The target was endoribonuclease YbeY from Myxococcota.

Target sequence: MRERGRGVGCAAMAVLISVEGLSRPAMRASDVRARGERMLQAMRLGDRELSILLCDDATIHALNRDYRHKDKPTDVLAFAMMEGEQSGHAPGVLGDVVISLDTAARQAREHARSLEAEVTTLLAHGVLHLLGLDHRDRTEERRMTARTDLLRAAAKPRRKGSRDRSGSP

Starting minibinder: MLSLEEKAEIVMKALGGFSQTFRRFFMRRIEGSKTEEKKTEVLRSFLQKYGKEDPEIKELLEEWFR

The predicted pose of the binder on its target:
């Protein structure tokens, strides 16, 4: 039985989160998971399993070395469960997105944005890659950029500052 | 007969060449999936991606997953 009206699509059911190589990650894993959940919900994929690994540079470099099939930057890795679009059926597992928080922090400084914004951009990029967006040509790169922006916007907390009303009655 | 975790161990041993970091990642991924069906999807996808050129792995794919 699923609870309605509050995090339907159920954060815990759709997105798995793990941390490796980081004793005190600068962004909470639960925040990253919630952003992933909102991205999947915006894409109408809330029933798909997504795994997110937050890690250090050493971990992502080792995974990239073993998994690399294309010469791509190593700030994020995406392990697609299925290559490209499925012929006539939707898989139950979307795949994995691996993000180095070490690299994300450096890129956030270089891009003059918060760590949260940078991680969200990397996560959106990884999710879109898992959905079969391939930036093999300029048209696909523009689509990926535009969709990354949409997923970033969808991932923002909707009621981040919503606590008790701080005013008197 | 074999659990999906045991199958995953066999696959990682047979394919070789993966770092210990990748083996941990893969085993954690299998163990973390919520259902046996999703664990099966993960394992099958890995075999298809990395094992399709190995005759023994291809035989296991057909035996385990049709």
């Amino acid at each position: 039985m699923r609870e309605r009206g509050r995090g339907v699509g159920c954060a815990a059911m759709a997105v798995l989160i793990s941390v490796e190589g980081l004793s005190r990650p600068a962004m909470r894993a639960s925040d990253v998971r919630a952003r992933g959940e909102r991205m999947l919900q915006a894409m109408r994929l809330g029933d798909r399993e997504l795994s997110i690994l937050l890690c250090d540079d050493a971990t992502i470099h080792a995974l990239n070395r073993d998994y690399r099939h294309k010469d791509k930057p190593t700030d994020v890795l995406a392990f697609a469960m299925m290559e490209g679009e499925q012929s006539g059926h939707a898989p139950g597992v979307l795949g994995d997105v691996v993000i180095s928080l070490d690299t994300a922090a450096r890129q956030a400084r270089e891009h003059a944005r918060s760590l949260e914004a940078e991680v969200t951009t990397l996560l959106a990029h990884g999710v879109l890659h898992l959905l079969g967006l391939d930036h093999r040509d300029r048209t696909e790169e523009r689509r990926m950029t535009a969709r990354t922006d949409l997923l970033r916007a969808a991932a923002k907390p909707r009621r981040k500052g919503s606590r008790d009303r701080s005013g008197s009655p | 007969m074999l659990s999906l975790e045991e199958k995953a161990e066999i696959v990682m041993k047979a394919l070789g060449g993966f770092s210990q970091t990748f083996r941990r990642f893969f085993m954690r991924r299998i163990e973390g999936s919520k259902t046996e069906e999703k664990k099966t999807e993960v394992l099958r996808s890995f075999l298809q991606k990395y094992g399709k050129e190995d005759p023994e792995i291809k035989e296991l794919l057909e035996e385990w997953f049709r």

All structures and outcomes here were predicted by computation, and none was checked by experiment.

## Trial 1: positions 22 and 24

The variant with p.Phe22His and p.Arg24Phe was predicted to behave as a severely compromised binder. In the starting binder's helix 2, Phe22 had rested against target Leu63, Asp66 and Phe79, while Arg24 formed a salt bridge with target Glu20. The variant could not be placed reliably, and either the lost nonpolar surface or the lost charge may have mattered.

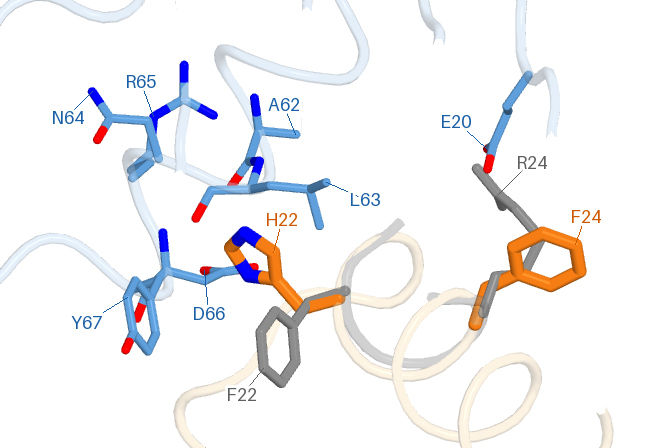
Swaps p.Phe22His and p.Arg24Phe overlaid on the earlier pose, with old side chains gray, new ones orange, and target residues including Glu20, Leu63 and Asp66 blue. Dashes in these pictures mark polar contacts in a single prediction; the text goes by what most predictions agree on, which may be fewer bonds.

## Trial 2: positions 22 and 25

With p.Phe22Met and p.Phe25Ile made, binding was expected to be far poorer. Binder Phe25 had occupied a largely hydrophobic patch formed by target Leu53, Leu63, Phe79, Asp96 and Val98. Both replacements were nonpolar, yet no dependable binding mode emerged, suggesting that size and shape mattered too.

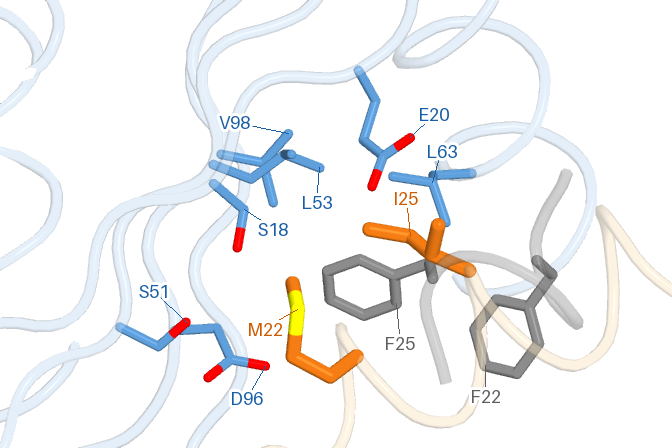
Swaps p.Phe25Ile and p.Phe22Met with target Leu53, Leu63, Asp96 and Val98.

## Trial 3: positions 49 and 50

For p.Lys49Glu with p.Tyr50Gln, the computed effect on binding was strongly unfavorable. In binder helix 3, Lys49 had touched target Tyr67 and paired with Glu83, and Tyr50 had leaned on target Tyr67 and His69. Charge reversal and ring removal were both plausible causes, but the variant's placement was too uncertain to tell.

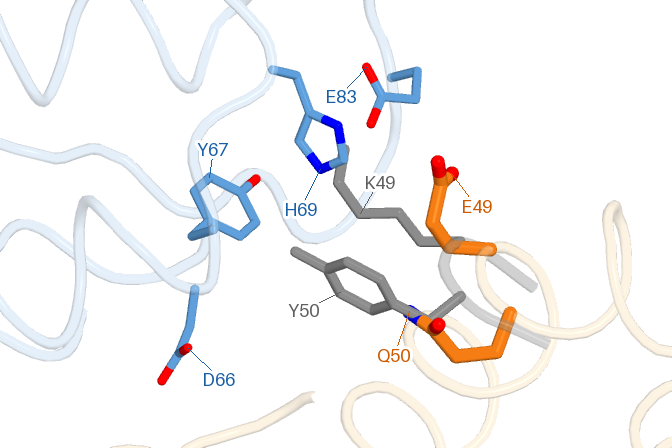
Swaps p.Tyr50Gln and p.Lys49Glu overlaid on the earlier pose, with target Tyr67, His69 and Glu83.

## Trial 4: positions 38 and 61

The p.Lys38Asn and p.Leu61Tyr variant drew a predicted verdict of improved binder and became the running best. In binder helix 3, Lys38 had lain against target Glu49, Gly92 and Val93. Asn38 let go of Gly92 but added a hydrogen bond to Glu49, perhaps because its short amide was better positioned. Binder position 61 in helix 4 had no consistent target contact before or after, though an indirect contribution remained possible.

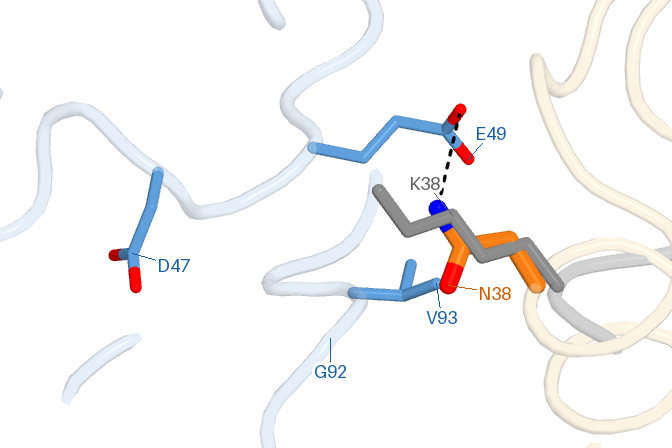
Swap p.Lys38Asn with target Glu49, Gly92 and Val93.

## Trial 5: positions 22, 29, 42 and 49

Introducing p.Phe22Val, p.Arg29Met, p.Val42Thr and p.Lys49Leu gave a steep decline in predicted binding, with no trustworthy pose. Binder Arg29 had formed salt bridges with target Glu49 and Asp96, which methionine cannot do. That made it a suspect, but the other swaps also altered residues touching target Leu63, Asp66, Val93 and Tyr67.

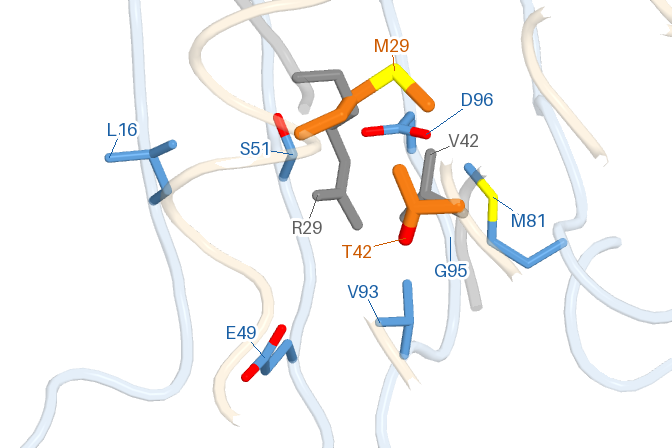
Swaps p.Arg29Met and p.Val42Thr with target Glu49, Ser51, Val93 and Asp96.

## Trial 6: positions 25 and 41

The variant with p.Phe25Trp and p.Glu41Asp was modelled as roughly equivalent to the running best and was not kept. Binder Trp25 retained target Leu63, Phe79 and Asp96 but lost Leu53 and Val98. The shorter Asp41 gave up a hydrogen bond to the target's Val93 backbone, while binder Lys34 gained contact with target Met13. A larger aromatic seemed tolerable at position 25.

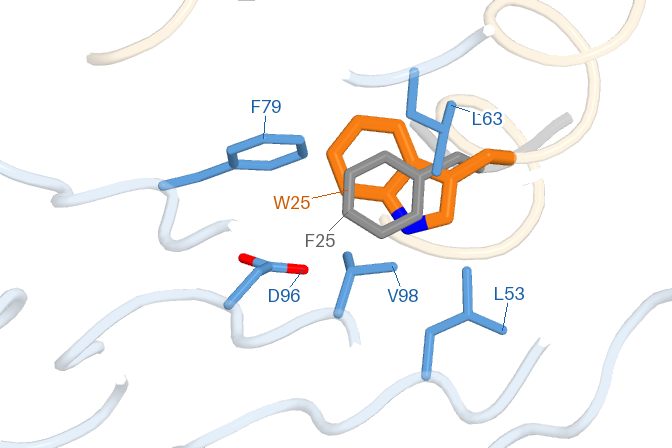
Swap p.Phe25Trp with target Leu53, Leu63, Phe79, Asp96 and Val98.

## Trial 7: positions 22, 26, 41 and 48

With p.Phe22Ala, p.Phe26Tyr, p.Glu41Gln and p.Gln48Phe made, binding was expected to be better, and all four were carried forward. Binder Ala22 lost target Leu63 but met Tyr67, hydrogen bonding to it through the binder backbone. Binder Phe18 and Phe25 also reached Tyr67, so removing the bulky ring may have made room for that tyrosine.

Binder Gln41 kept the bond to the target's Val93 backbone and added contact with Met81 and Ala90, while binder Tyr26 and Phe48 only grazed the target. No swap could be credited alone.

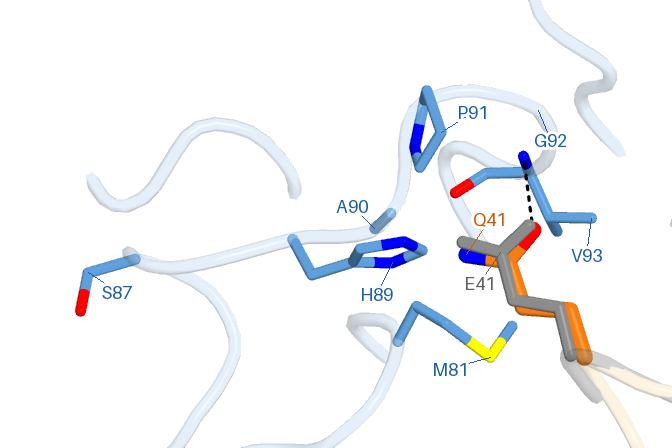
Swap p.Glu41Gln with target Met81, Ala90, Gly92 and Val93.

## Trial 8: positions 18 and 24

For p.Phe18His with p.Arg24Gln, the predicted effect was very unfavorable for binding. Phe18, in the binder loop before helix 2, had covered target Asp66 and Tyr67, whereas His18 hardly reached Asp66. Binder Ala22 and Phe25 lost Tyr67 too, and neutral Gln24 could not keep the salt bridge to target Glu20. The cost may have come from the disrupted tyrosine cluster, the missing charge, or both.

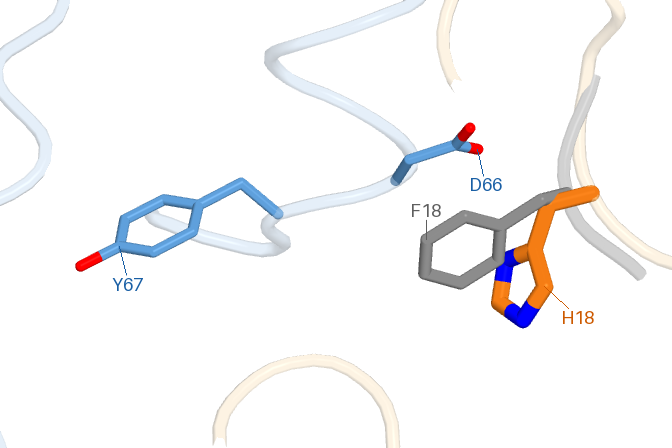
Swap p.Phe18His with target Asp66 and Tyr67.

## Trial 9: positions 22 and 34

On p.Ala22Arg with p.Lys34Arg, the computed verdict was an impaired binder. Binder Arg22 still touched target Asp66 and Tyr67 but lacked the backbone hydrogen bond to Tyr67, and binder Phe18 lost both residues, as though crowded out. In the loop after helix 2, Arg34 kept its backbone bond to target Glu49 but lost target Leu16.

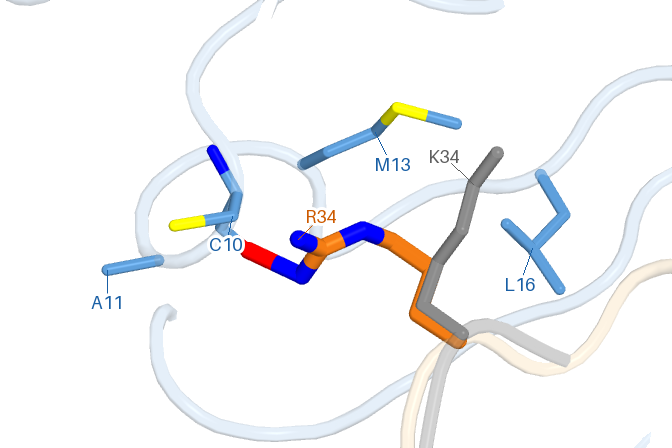
Swap p.Lys34Arg with target Met13 and Leu16.

## Trial 10: positions 18 and 45

Introducing p.Phe18Asp and p.Ser45Asp brought a decline in modelled binding. Binder Asp18 made no lasting contact, and neighboring Ser19 lost its backbone bond to target Asp66. A carboxylate probably made a poor substitute for a ring beside that acidic residue. Binder Asp45 stayed on target Met81 and gained a bond to the Met82 backbone, apparently too little to compensate.

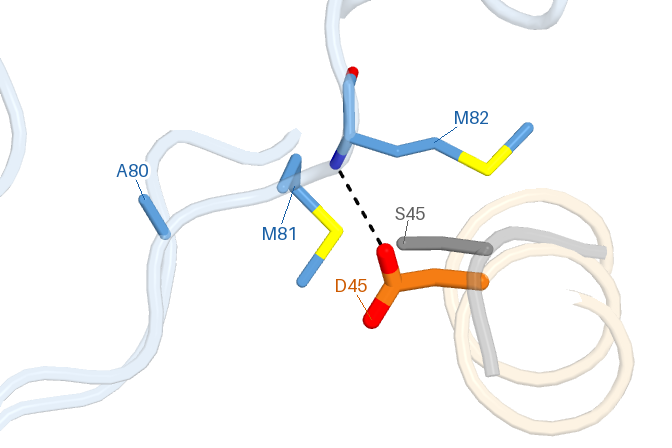
Swap p.Ser45Asp with target Ala80, Met81 and Met82.

## Trial 11: positions 22 and 49

The variant with p.Ala22Ile and p.Lys49Glu behaved as a weaker binder in the prediction. Binder Ile22 reached target Leu63, but its backbone bond to Tyr67 was gone, as were the contacts of binder Phe18 and Phe25 with that tyrosine. This again suggested limited room at position 22. Replacing binder Lys49 removed a positive charge near target Arg68 without rescuing the pair.

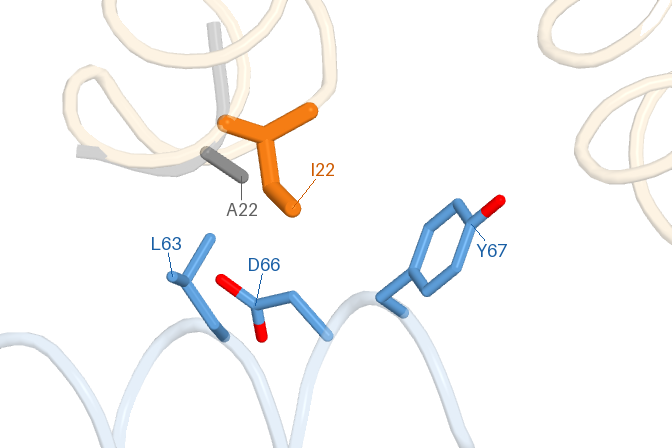
Swap p.Ala22Ile with target Leu63, Asp66 and Tyr67.

## Trial 12: positions 23 and 32

Once p.Arg23Lys and p.Gly32Met were made, binding was predicted to be better, and this became the running best. At the end of binder helix 2, Gly32 had scarcely reached the target, whereas Met32 lay across target Leu16 and Ser18 on a strand. Binder Lys23 only brushed target Tyr67, so the new packing was the likelier explanation, although it was not isolated.

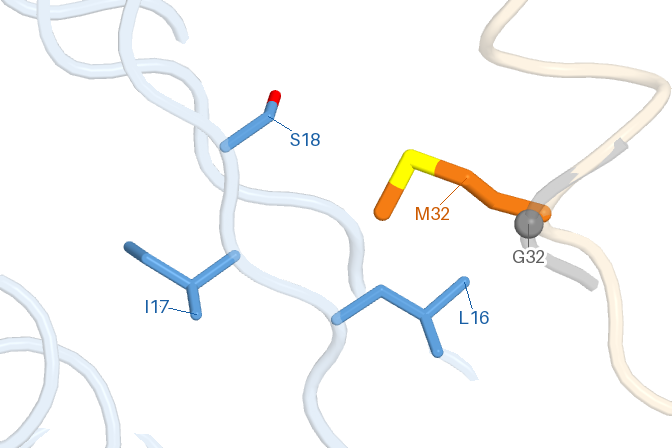
Swap p.Gly32Met with target Leu16, Ile17 and Ser18.

## Trial 13: positions 25 and 44

For p.Phe25Ile with p.Arg44Lys, the modelled effect on binding was sharply unfavorable, leaving no credible pose. Binder Arg44 had only skimmed target Met82 and Gln86, and lysine preserved its charge. Suspicion therefore fell on binder position 25, where branched isoleucine probably could not span the hydrophobic patch as a ring did.

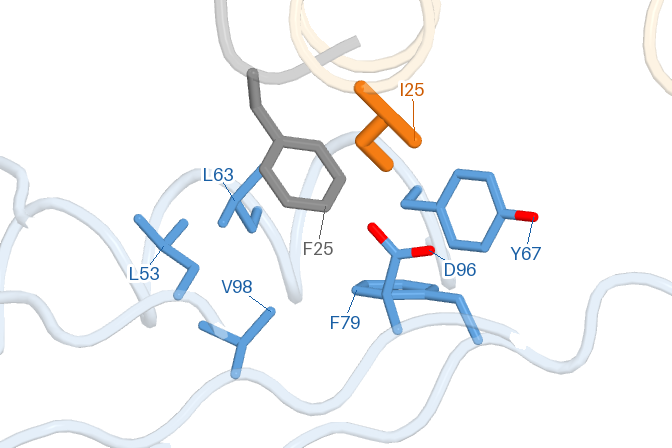
Swap p.Phe25Ile with target Leu53, Leu63, Tyr67, Phe79 and Val98.

## Trial 14: positions 12, 18, 26 and 46

The predicted verdict on p.Met12Ser, p.Phe18Tyr, p.Tyr26Trp and p.Phe46Ser together was an impaired binder. Binder Tyr18 and Trp26 preserved the earlier contacts, and Arg44 gained a salt bridge to target Glu85. However, Ser46 lost the packing against target Tyr67, and Ser12 lost a marginal touch there. The small polar serines may have stripped support from that tyrosine or from the binder's own core.

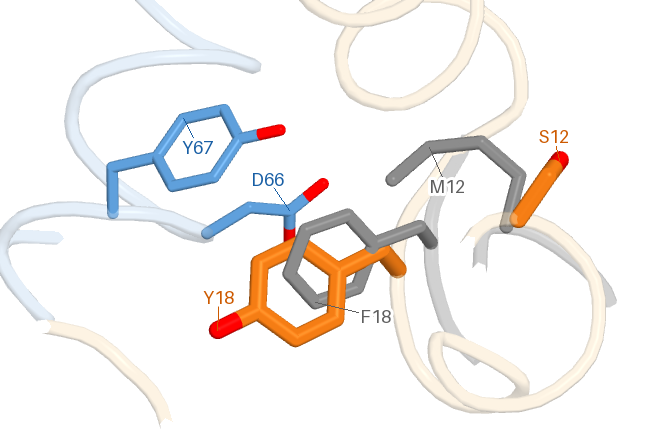
Swaps p.Phe18Tyr and p.Met12Ser with target Asp66 and Tyr67.

## Trial 15: positions 49 and 53

Introducing p.Lys49Gly and p.Glu53Asn produced no real shift in predicted binding, so the running best stood. Binder Lys49 had by now been hydrogen bonded to the target's Ala80 backbone, and Glu53 to target His69. Those bonds disappeared, suggesting that they had contributed little, as is common for polar contacts competing with water.

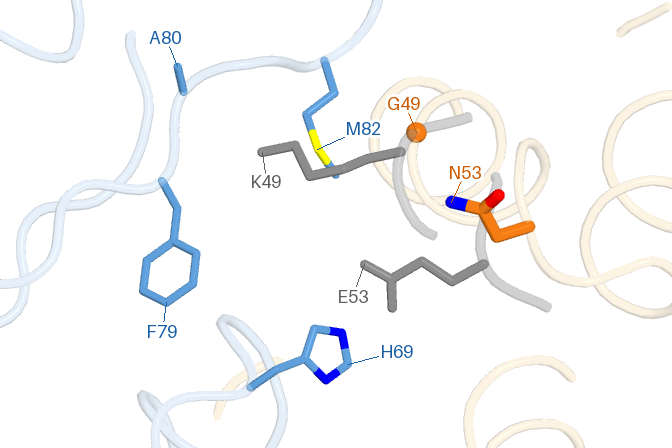
Swaps p.Lys49Gly and p.Glu53Asn with target His69, Ala80 and Met82.

## Trial 16: positions 18 and 25

The variant with p.Phe18His and p.Phe25Lys was computed to be a badly compromised binder, with no reliable placement. Both binder phenylalanines had touched target Tyr67. Keeping the old pose would have put charged Lys25 among target Leu53, Leu63, Phe79 and Val98, probably at a cost that nearby Asp96 could not repay.

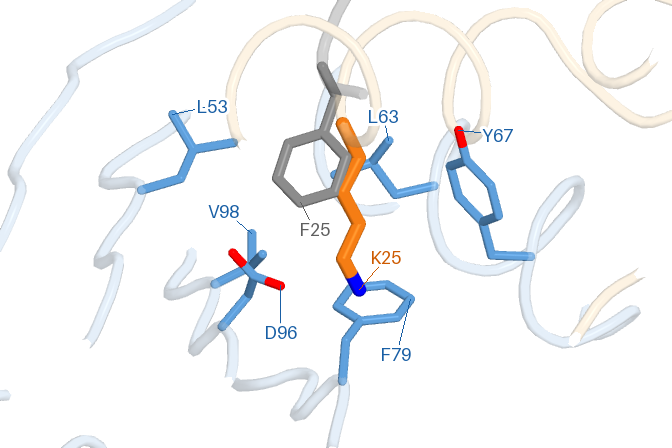
Swap p.Phe25Lys overlaid on the earlier pose, with target Leu53, Leu63, Phe79 and Asp96.

## Trial 17: positions 24 and 29

With p.Arg24His and p.Arg29Lys made, binding was expected to be poorer. Binder positions 24 and 28 both lost their salt bridges to target Glu20. Binder Lys29 still paired with target Asp96 but no longer with Glu49, and binder Gln41 lost packing against target Met81 and Val93. Arginine's broad guanidinium group may have linked the acids in a way lysine could not.

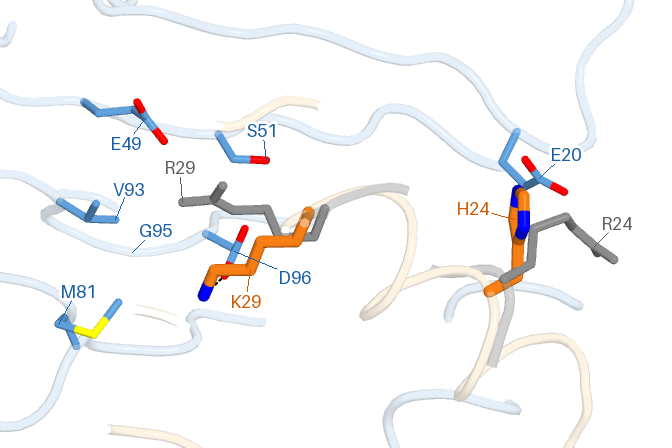
Swaps p.Arg29Lys and p.Arg24His with target Glu20, Glu49 and Asp96.

## Trial 18: positions 4 and 50

For p.Leu4Ala with p.Tyr50Arg, the predicted effect was favorable for binding, and both were kept. Binder Tyr50 had rested on target Tyr67 and bonded to its backbone, whereas Arg50 bonded to the backbone of target Asp66. A positive side chain may suit the carbonyls at that helix end. Still, position 4 in binder helix 1 had no regular target contact and Gln41 lost target Met81, so the contacts did not clearly explain the gain.

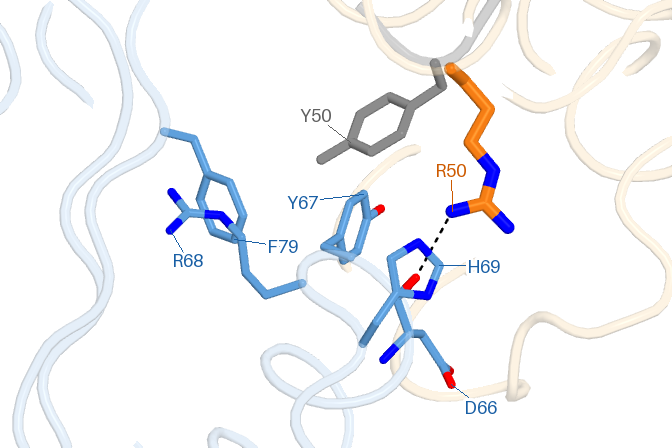
Swap p.Tyr50Arg with target Asp66, Tyr67, Arg68 and His69.

## The resulting design

The design from trial 18 was the best overall, with predicted binding far better than at the start. It carried p.Leu4Ala, p.Phe22Ala, p.Arg23Lys, p.Phe26Tyr, p.Gly32Met, p.Lys38Asn, p.Glu41Gln, p.Gln48Phe, p.Tyr50Arg and p.Leu61Tyr.

Final sequence: MLSAEEKAEIVMKALGGFSQTAKRFYMRRIEMSKTEENKTQVLRSFLFKRGKEDPEIKELYEEWFR

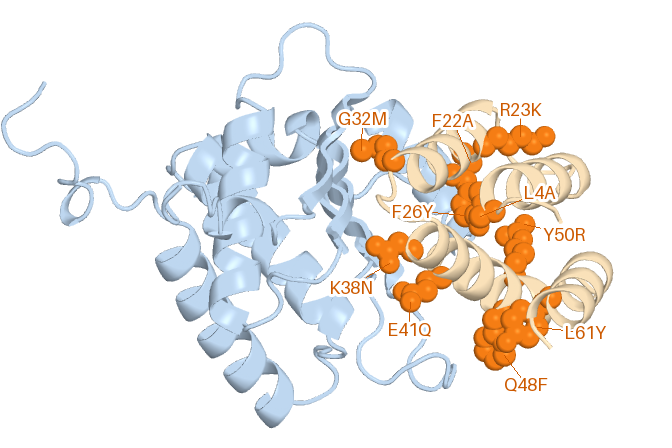
The whole final complex, with the target pale blue, the binder pale orange, and side chains that differ from the start as orange spheres.

Since swaps always came in groups, the preferences at single positions were inferences. The predictions favored an aromatic ring at binder position 25, facing target Leu53, Leu63, Phe79 and Val98. Around target Asp66 and Tyr67, they favored a small alanine at binder position 22 accompanied by Phe18 and Phe46. The target's acids were best served by binder arginines, at 24 and 28 for Glu20 and at 29 for Glu49 and Asp96.

Further out, the favored designs placed binder Met32 against target Leu16, Asn38 by target Glu49, Gln41 by target Val93, and Arg50 by the target's Asp66 backbone. The hydrogen bonds from binder positions 49 and 53 looked dispensable. The predictions argued against isoleucine or lysine at binder position 25, histidine or aspartate at 18, renewed bulk at 22, serines at 12 and 46 together, and giving up arginine at 24 or 29.